# Nanobody mutations at an aldolase interface

The target is the probable dihydroneopterin aldolase of *Chlamydia pneumoniae*.

Target sequence: MIAIERYQLIISKFRMWLFLGCSVEERHFKQPVLISVTFSYNEVPSACLSDKLSDACCYLEVTSLIEEIANTKPYALIEHLANELFDSLVISFGDKASKIDLEVEKERPPVPNLLNPIKFTISKELCPSPVLSA

Starting nanobody, numbered sequentially rather than by an antibody scheme: EVQLVESGGGLVQPGRSLTLSCAASGFLFRLYPYGWYRQAPGKQRELVAAIQGNVIIYADSVKGRFTISRDNAKNSIYLQMNSLRPEDTALYYCARMPTLTSPPEYHVWGQGTQVTVSS

Folding the sequences together gives this model.
């Protein structure tokens, strides 16, 4: 008997310098934004067995896609940036994973007395219904 | 840095078919959304079809008649236009979109190819 195994690929705290937010400072100066993506698998991923890049969520492709979307425009809301990233990650990599988790973090938000970064997260179990992904 | 070149436009009779092609340059072609837009004289540019991965979107006016497709080996996007009507007459643009929902001001556009449908 084999216990249930959990498989994940984690891209942790990919730092980007972005225009993000509504304040005058945030509109004119880039700030450090950390983007983390976790791909979860309910069964052994094909890449574990095949050693083929085409079977994997290539982290170079993932980070390049994140850079392209995040650098498209100055985003006003962390929620909107996260949603744009997440939708494209699901479309591009969702056939290879059972779950995708995204975290977007303002590392140094301009909020007095706030000790920790501001984060927005999206998590989705991948299923055939588009309504659940929207 | 990204360049898009449309081709395949022309003059055709109503009811006929035409295939548009868009050759894209740039890295990561496989991952990005691409779309076909059209603009008739005096009208606003409108989405015709878009594709990213296995997700495809069509404007209601072209569903069942037009088919968008892509060939990742050739870095090319196609629009097969069947059962053409005079109201399909427009300048057709290929676009690379940051996301499927991005506003048009953030797209990269080709030069356009003219499609004219008339008797």
């Amino acid at each position: 008997m084999i216990a249930i195994e959990r498989y994940q690929l984690i891209i942790s705290k990919f730092r980007m310098w972005l225009f993000l937010g509504c304040s005058v400072e945030e509109r004119h100066f880039k700030q450090p934004v950390l983007i983390s993506v976790t791909f979860s698998y309910n069964e052994v991923p094909s890449a574990c067995l095949s050693d083929k890049l085409s079977d994997a969520c290539c982290y170079l492709e993932v980070t390049s896609l994140i850079e392209e979307i995040a650098n498209t425009k100055p985003y006003a809301l962390i929620e909107h940036l996260a949603n744009e990233l997440f939708d494209s990650l699901v479309i591009s990599f969702g056939d290879k994973a059972s779950k995708i988790d995204l975290e977007v973090e303002k590392e140094r938000p301009p909020v007095p007395n706030l000790l920790n970064p501001i984060k927005f997260t999206i998590s989705k179990e991948l299923c055939p219904s588009p309504v659940l992904s929207a | 840095e990204v360049q898009l070149v449309e081709s395949g436009g022309g003059l055709v009779q109503p009811g006929r078919s035409l295939t548009l092609s868009c050759a894209a340059s740039g890295f990561l072609f496989r991952l990005y959304p691409y779309g076909w837009y059209r603009q008739a004289p005096g009208k606003q540019r409108e989405l015709v079809a878009a594709i990213q991965g296995n997700v495809i979107i069509y404007a209601d006016s072209v569903k069942g008649r037009f088919t968008i497709s892509r060939d990742n080996a050739k870095n090319s996007i196609y629009l097969q236009m069947n059962s053409l009507r005079p109201e399909d007459t427009a300048l057709y643009y290929c676009a690379r979109m940051p996301t499927l929902t991005s506003p048009p001001e953030y797209h990269v556009w080709g030069q356009g190819t003219q499609v004219t449908v008339s008797s």

All structures and effects on binding are a prediction model's presumably sensible estimates, and none has been measured.

## The CDR2 and CDR3 side of the interface

The V55F mutant, altered in CDR2, is expected to be a weaker binder than the starting nanobody, which remains the parent sequence. Valine and phenylalanine both rest against target I91, so the ring finds no new partner. Elsewhere, binder T99 stops packing against target E84, and binder R30 moves away from the like-charged target K96. The extra bulk may shift how the nanobody sits.

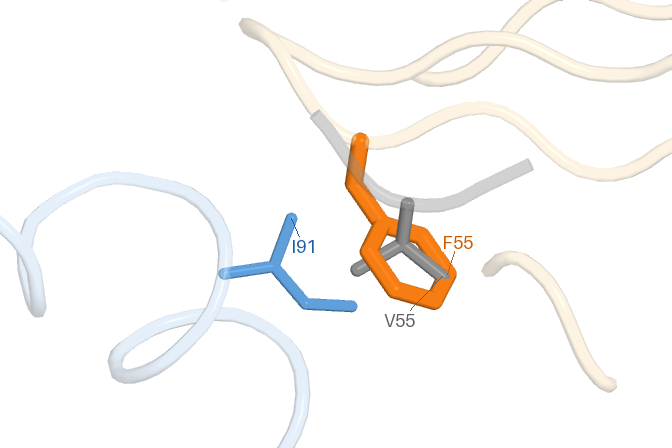
V55F beside target I91, with the old side chain in gray, the new one in orange and the target in blue. Each close-up shows one of several predicted models, with close polar atoms joined by dashes; the text goes by what most predictions agree on, which may be fewer bonds.

In CDR3, S102F is predicted to be tolerated, with no clear benefit, and is not retained. The serine has no consistent partner, whereas phenylalanine reaches target T72, K73, Y75 and E84. Binder Y32 also gains a hydrogen bond to the backbone of target S64. The added contacts may count for little because much of this patch is polar.

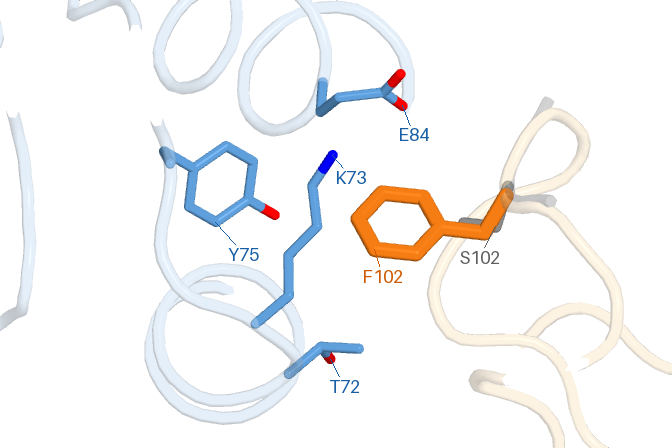
S102F with target T72, K73, Y75 and E84.

## CDR2 and its surroundings

G53K is predicted to boost binding slightly, and this mutant becomes the parent sequence. Glycine only grazes target I91. Lysine lies along target I91 and S92, hydrogen-bonds to the S92 backbone and forms a salt bridge with target D95. Its hydrocarbon stem and charged tip plausibly suit a site where a hydrophobic residue lies near an acidic one.

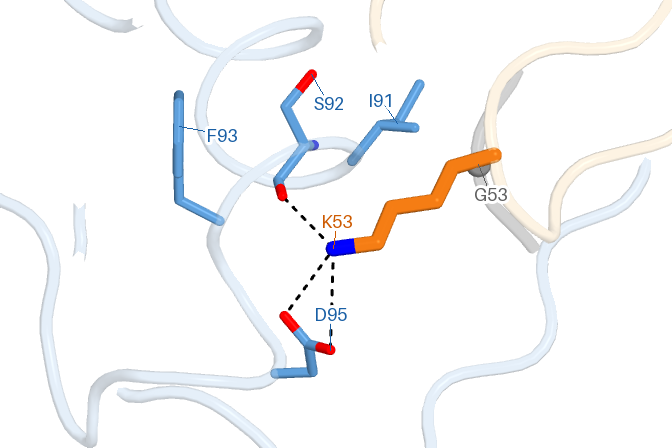
G53K alongside target I91, S92, F93 and D95.

The neighboring mutation N54D is predicted to leave binding essentially unchanged and is not carried forward. Neither asparagine nor aspartate holds a lasting contact with the target, which probably explains why the added negative charge matters little.

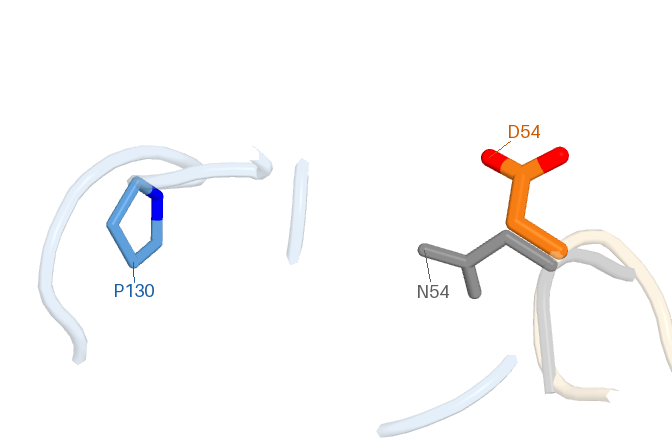
N54D shown with target P130.

I57V is predicted to diminish binding, so the parent sequence keeps its isoleucine. Neither side chain engages the target consistently, and the mutant even gains contacts in CDR1: binder L31 meets target F93 and makes a backbone hydrogen bond to target S92, while binder Y32 hydrogen-bonds to target E68. These contacts do not explain the decline.

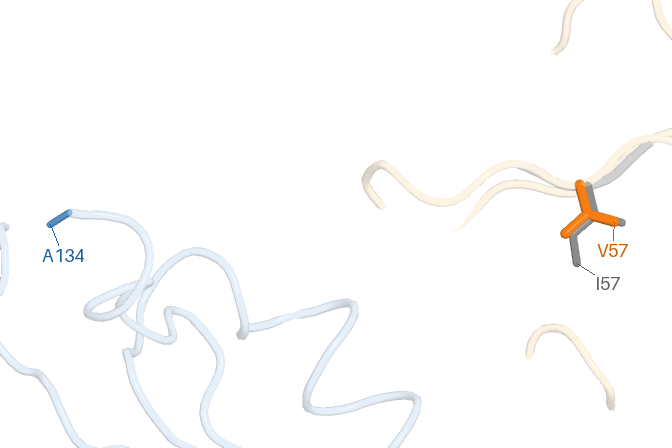
I57V shown with target A134.

At the same position, I57S is predicted to be severely damaging and is discarded. The mutant cannot be placed reliably on the target, so its contacts cannot be interpreted. Since the smaller valine fares worse and the small, polar serine much worse, isoleucine may supply hydrophobic bulk that supports CDR2 within the nanobody.

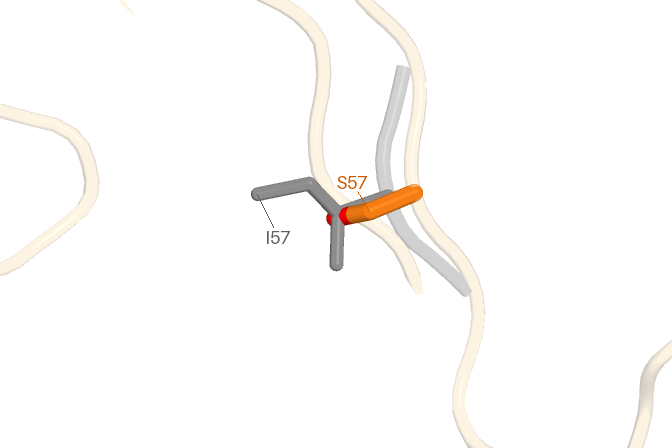
I57S with the parent binder overlaid on the mutant's pose, and no target residue near enough to draw.

With K53S, the nanobody is expected to be a weaker binder, and lysine stays. Serine still touches target I91 and hydrogen-bonds to its backbone, but it gives up lysine's contacts with target S92 and the salt bridge to target D95. New contacts from binder L31 to target S92 and F93, and from binder N54 to target V131, do not compensate. Reach and positive charge appear to be useful here.

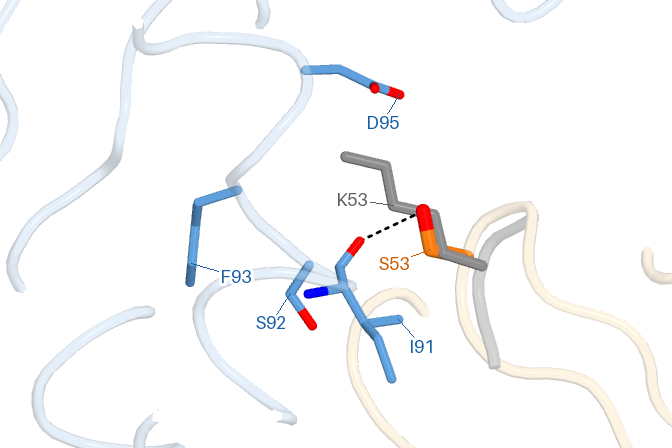
K53S next to target I91, S92, F93 and D95.

## CDR3 and CDR1 around target E68 and T72

R96N, in CDR3, is predicted to be damaging and is not adopted. Arginine forms a salt bridge with target E68, while the shorter, neutral asparagine has no stable partner. Losing this charge pair is the likely cause, even though binder L31 gains packing against target S92 and F93.

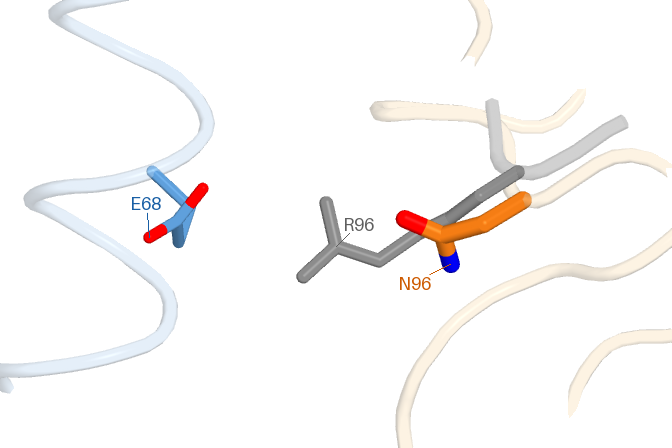
R96N and target E68.

Further along CDR3, Y106D is predicted to diminish binding sharply, leaving the parent sequence unchanged. Tyrosine lies against target T72 and K73, where a helix gives way to a loop. No dependable arrangement of the complex emerges with aspartate. Removing the broad ring and adding negative charge near an already acidic surface could both contribute.

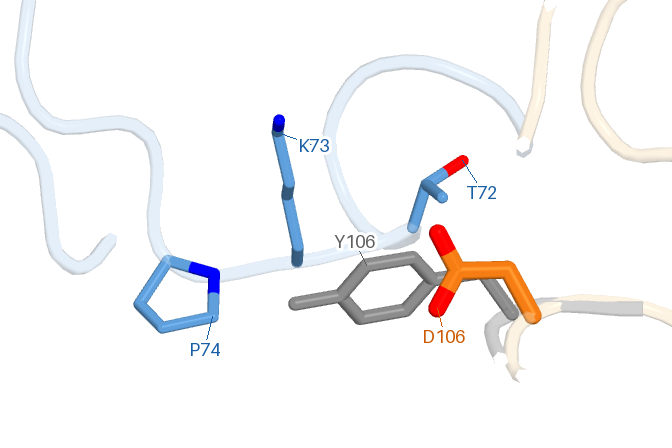
Y106D with target T72, K73 and P74.

The CDR1 mutant Y32L is expected to be a stronger binder and becomes the parent sequence, now Y32L+G53K. Tyrosine contacts target L65 and E68, whereas leucine keeps only E68. However, binder F27 gains contact with target E61, and binder L31 with target S92. The smaller side chain may let the rest of CDR1 settle more closely against the helices.

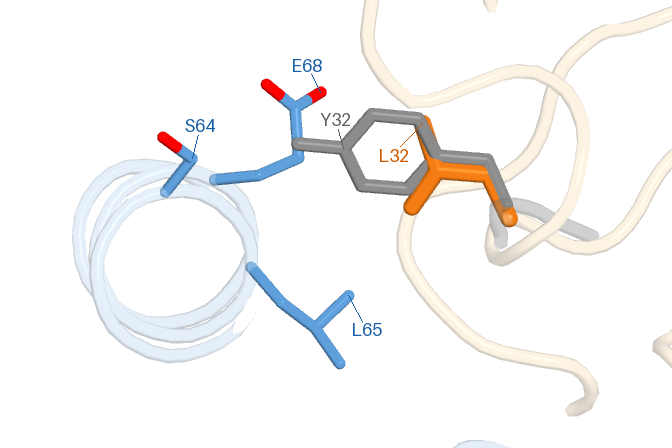
Y32L beside target S64, L65 and E68.

## CDR2 and CDR1 along the target helices

V55I is predicted to be neutral for binding, and valine is kept. Isoleucine preserves the contact with target I91, but binder Q52 loses its hydrogen bond to target S88, and binder K53 loses its packing against target S92 and its salt bridge to target D95. The contacts do not show why these losses cost so little. Taken with V55F, the result suggests that a branched aliphatic residue fits here better than an aromatic ring.

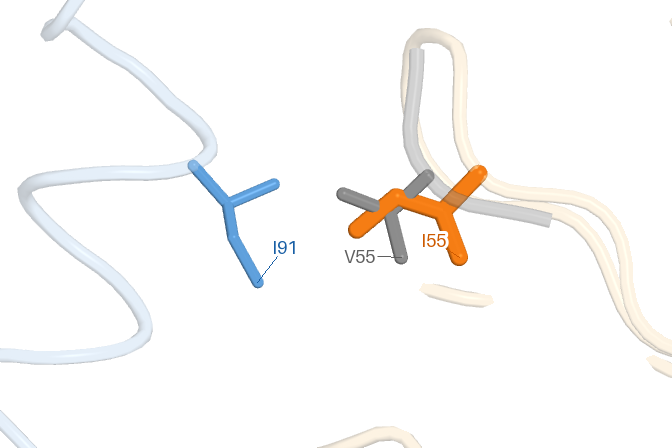
V55I next to target I91.

In CDR1, R30K is predicted to be tolerated but offers no advantage, so it is not retained. Lysine maintains the salt bridge with target E61 and avoids arginine's close approach to the positive target K96. Binder L28 gains contact with target E68, while binder L31 loses target S92. Either basic residue seems able to supply the charge pair.

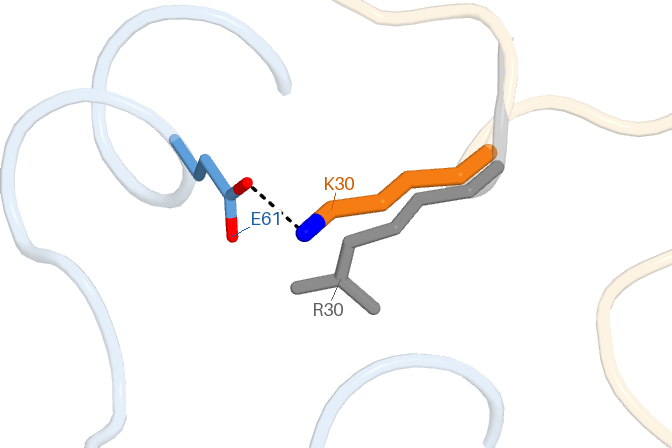
R30K and target E61.

Weaker binding is expected from F27I, which is set aside. Phenylalanine spans target L60, E61 and S64, whereas isoleucine only brushes S64. The shifts at binder L28 and L31 match those in the neutral R30K mutant, which points to the lost ring contacts as the more likely cause.

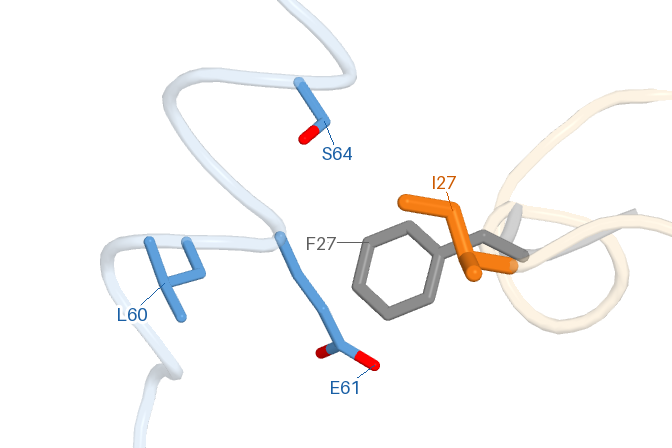
F27I with target L60, E61 and S64.

## CDR3 and CDR2 around target E84 and I91

T101L, in CDR3, is predicted to be slightly damaging and is not kept. Threonine hydrogen-bonds to target E84, while leucine has no hydroxyl and finds no lasting contact. The hydrogen bond from binder Q52 to target S88 and the salt bridge from binder R96 to target E68 also disappear, so the cost may not be purely local.

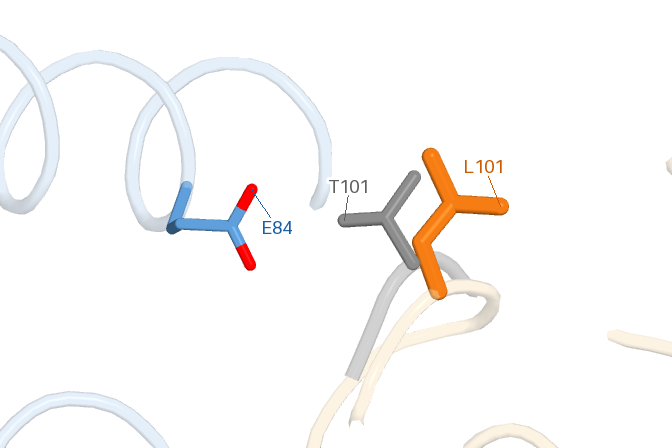
T101L beside target E84.

The L100F mutant is expected to bind about as well as the parent sequence, which stays as it is. Phenylalanine turns a marginal contact with target I91 into fuller packing, and binder L28 gains target E68. Meanwhile, binder F27 loses target L60, and binder L31 and K53 no longer pack against target S92. The gains and losses plausibly cancel.

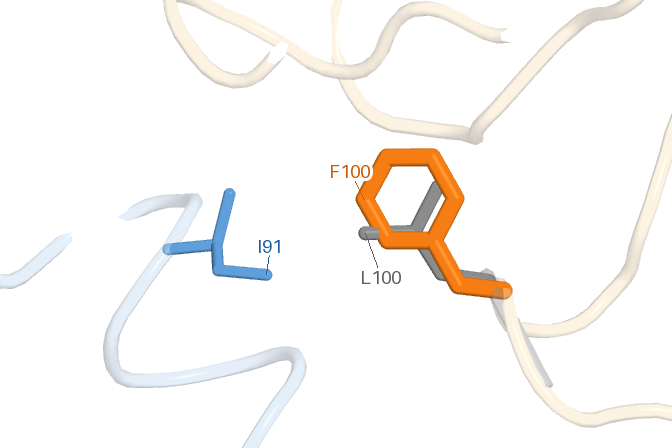
L100F with target I91.

S102T is predicted to be slightly advantageous and joins the parent sequence. Serine has no persistent contact, while threonine lightly touches target T72 and E84. Its extra methyl group may improve the local fit or steady the loop while preserving the hydroxyl. Contact alone is an unlikely explanation, since phenylalanine reached more of this patch in the starting nanobody without benefit.

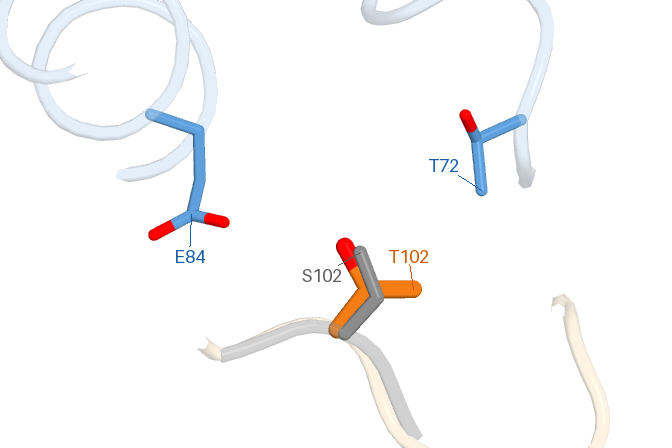
S102T near target T72 and E84.

In CDR2, K53H is predicted to diminish binding, though with some uncertainty, and lysine is retained. Histidine still rests on target I91 but lacks lysine's contacts with target S92 and D95. Binder L31 exchanges its packing against S92 for a backbone hydrogen bond. Histidine is shorter than lysine and mostly uncharged, so it may fall short for the same reason as serine.

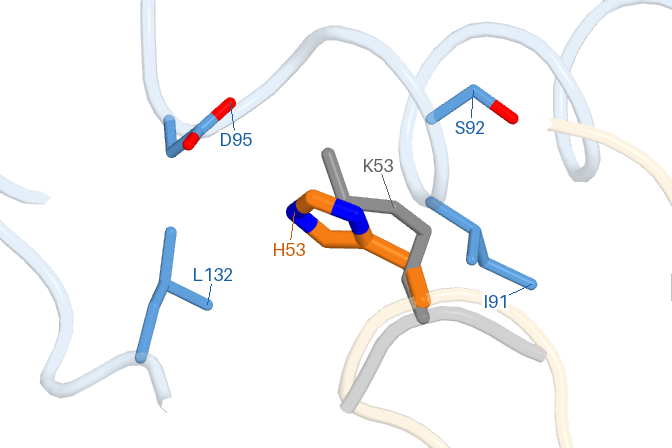
K53H with target I91, S92, D95 and L132.

## The interface as a whole

The best design is Y32L+G53K+S102T. It is expected to be a much stronger binder than the starting nanobody, and its interface is modelled with confidence.

Final sequence: EVQLVESGGGLVQPGRSLTLSCAASGFLFRLLPYGWYRQAPGKQRELVAAIQKNVIIYADSVKGRFTISRDNAKNSIYLQMNSLRPEDTALYYCARMPTLTTPPEYHVWGQGTQVTVSS

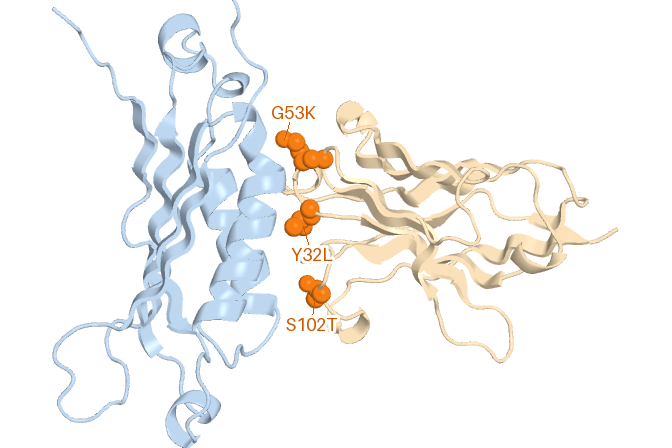
The whole final complex, with the target in pale blue, the binder in pale orange and the side chains of Y32L+G53K+S102T as orange spheres.

Against this largely helical site, the predictions favor a binder that combines hydrophobic packing with partners for the acidic residues. Those partners are arginine or lysine at binder position 30 for target E61, lysine at 53 for target D95, and arginine at 96 for target E68. The hydroxyl-bearing binder residues T99 and T101 hydrogen-bond to target E84.

For packing, the predictions favor aromatic rings at binder position 27, across target L60, E61 and S64, and at 106, against target T72 and K73. They prefer leucine to tyrosine at binder position 32, valine or isoleucine at 55 and, narrowly, threonine at 102. Binder L28, L31, Q52 and P98 complete the modelled interface, although they, like T99, are not varied here.

The predictions disfavor replacing the rings at binder positions 27 and 106, putting shorter neutral residues at 53 or 96, and introducing phenylalanine at 55 or, more mildly, leucine at 101. They also disfavor shrinking binder I57, even though it makes no regular contact with the target.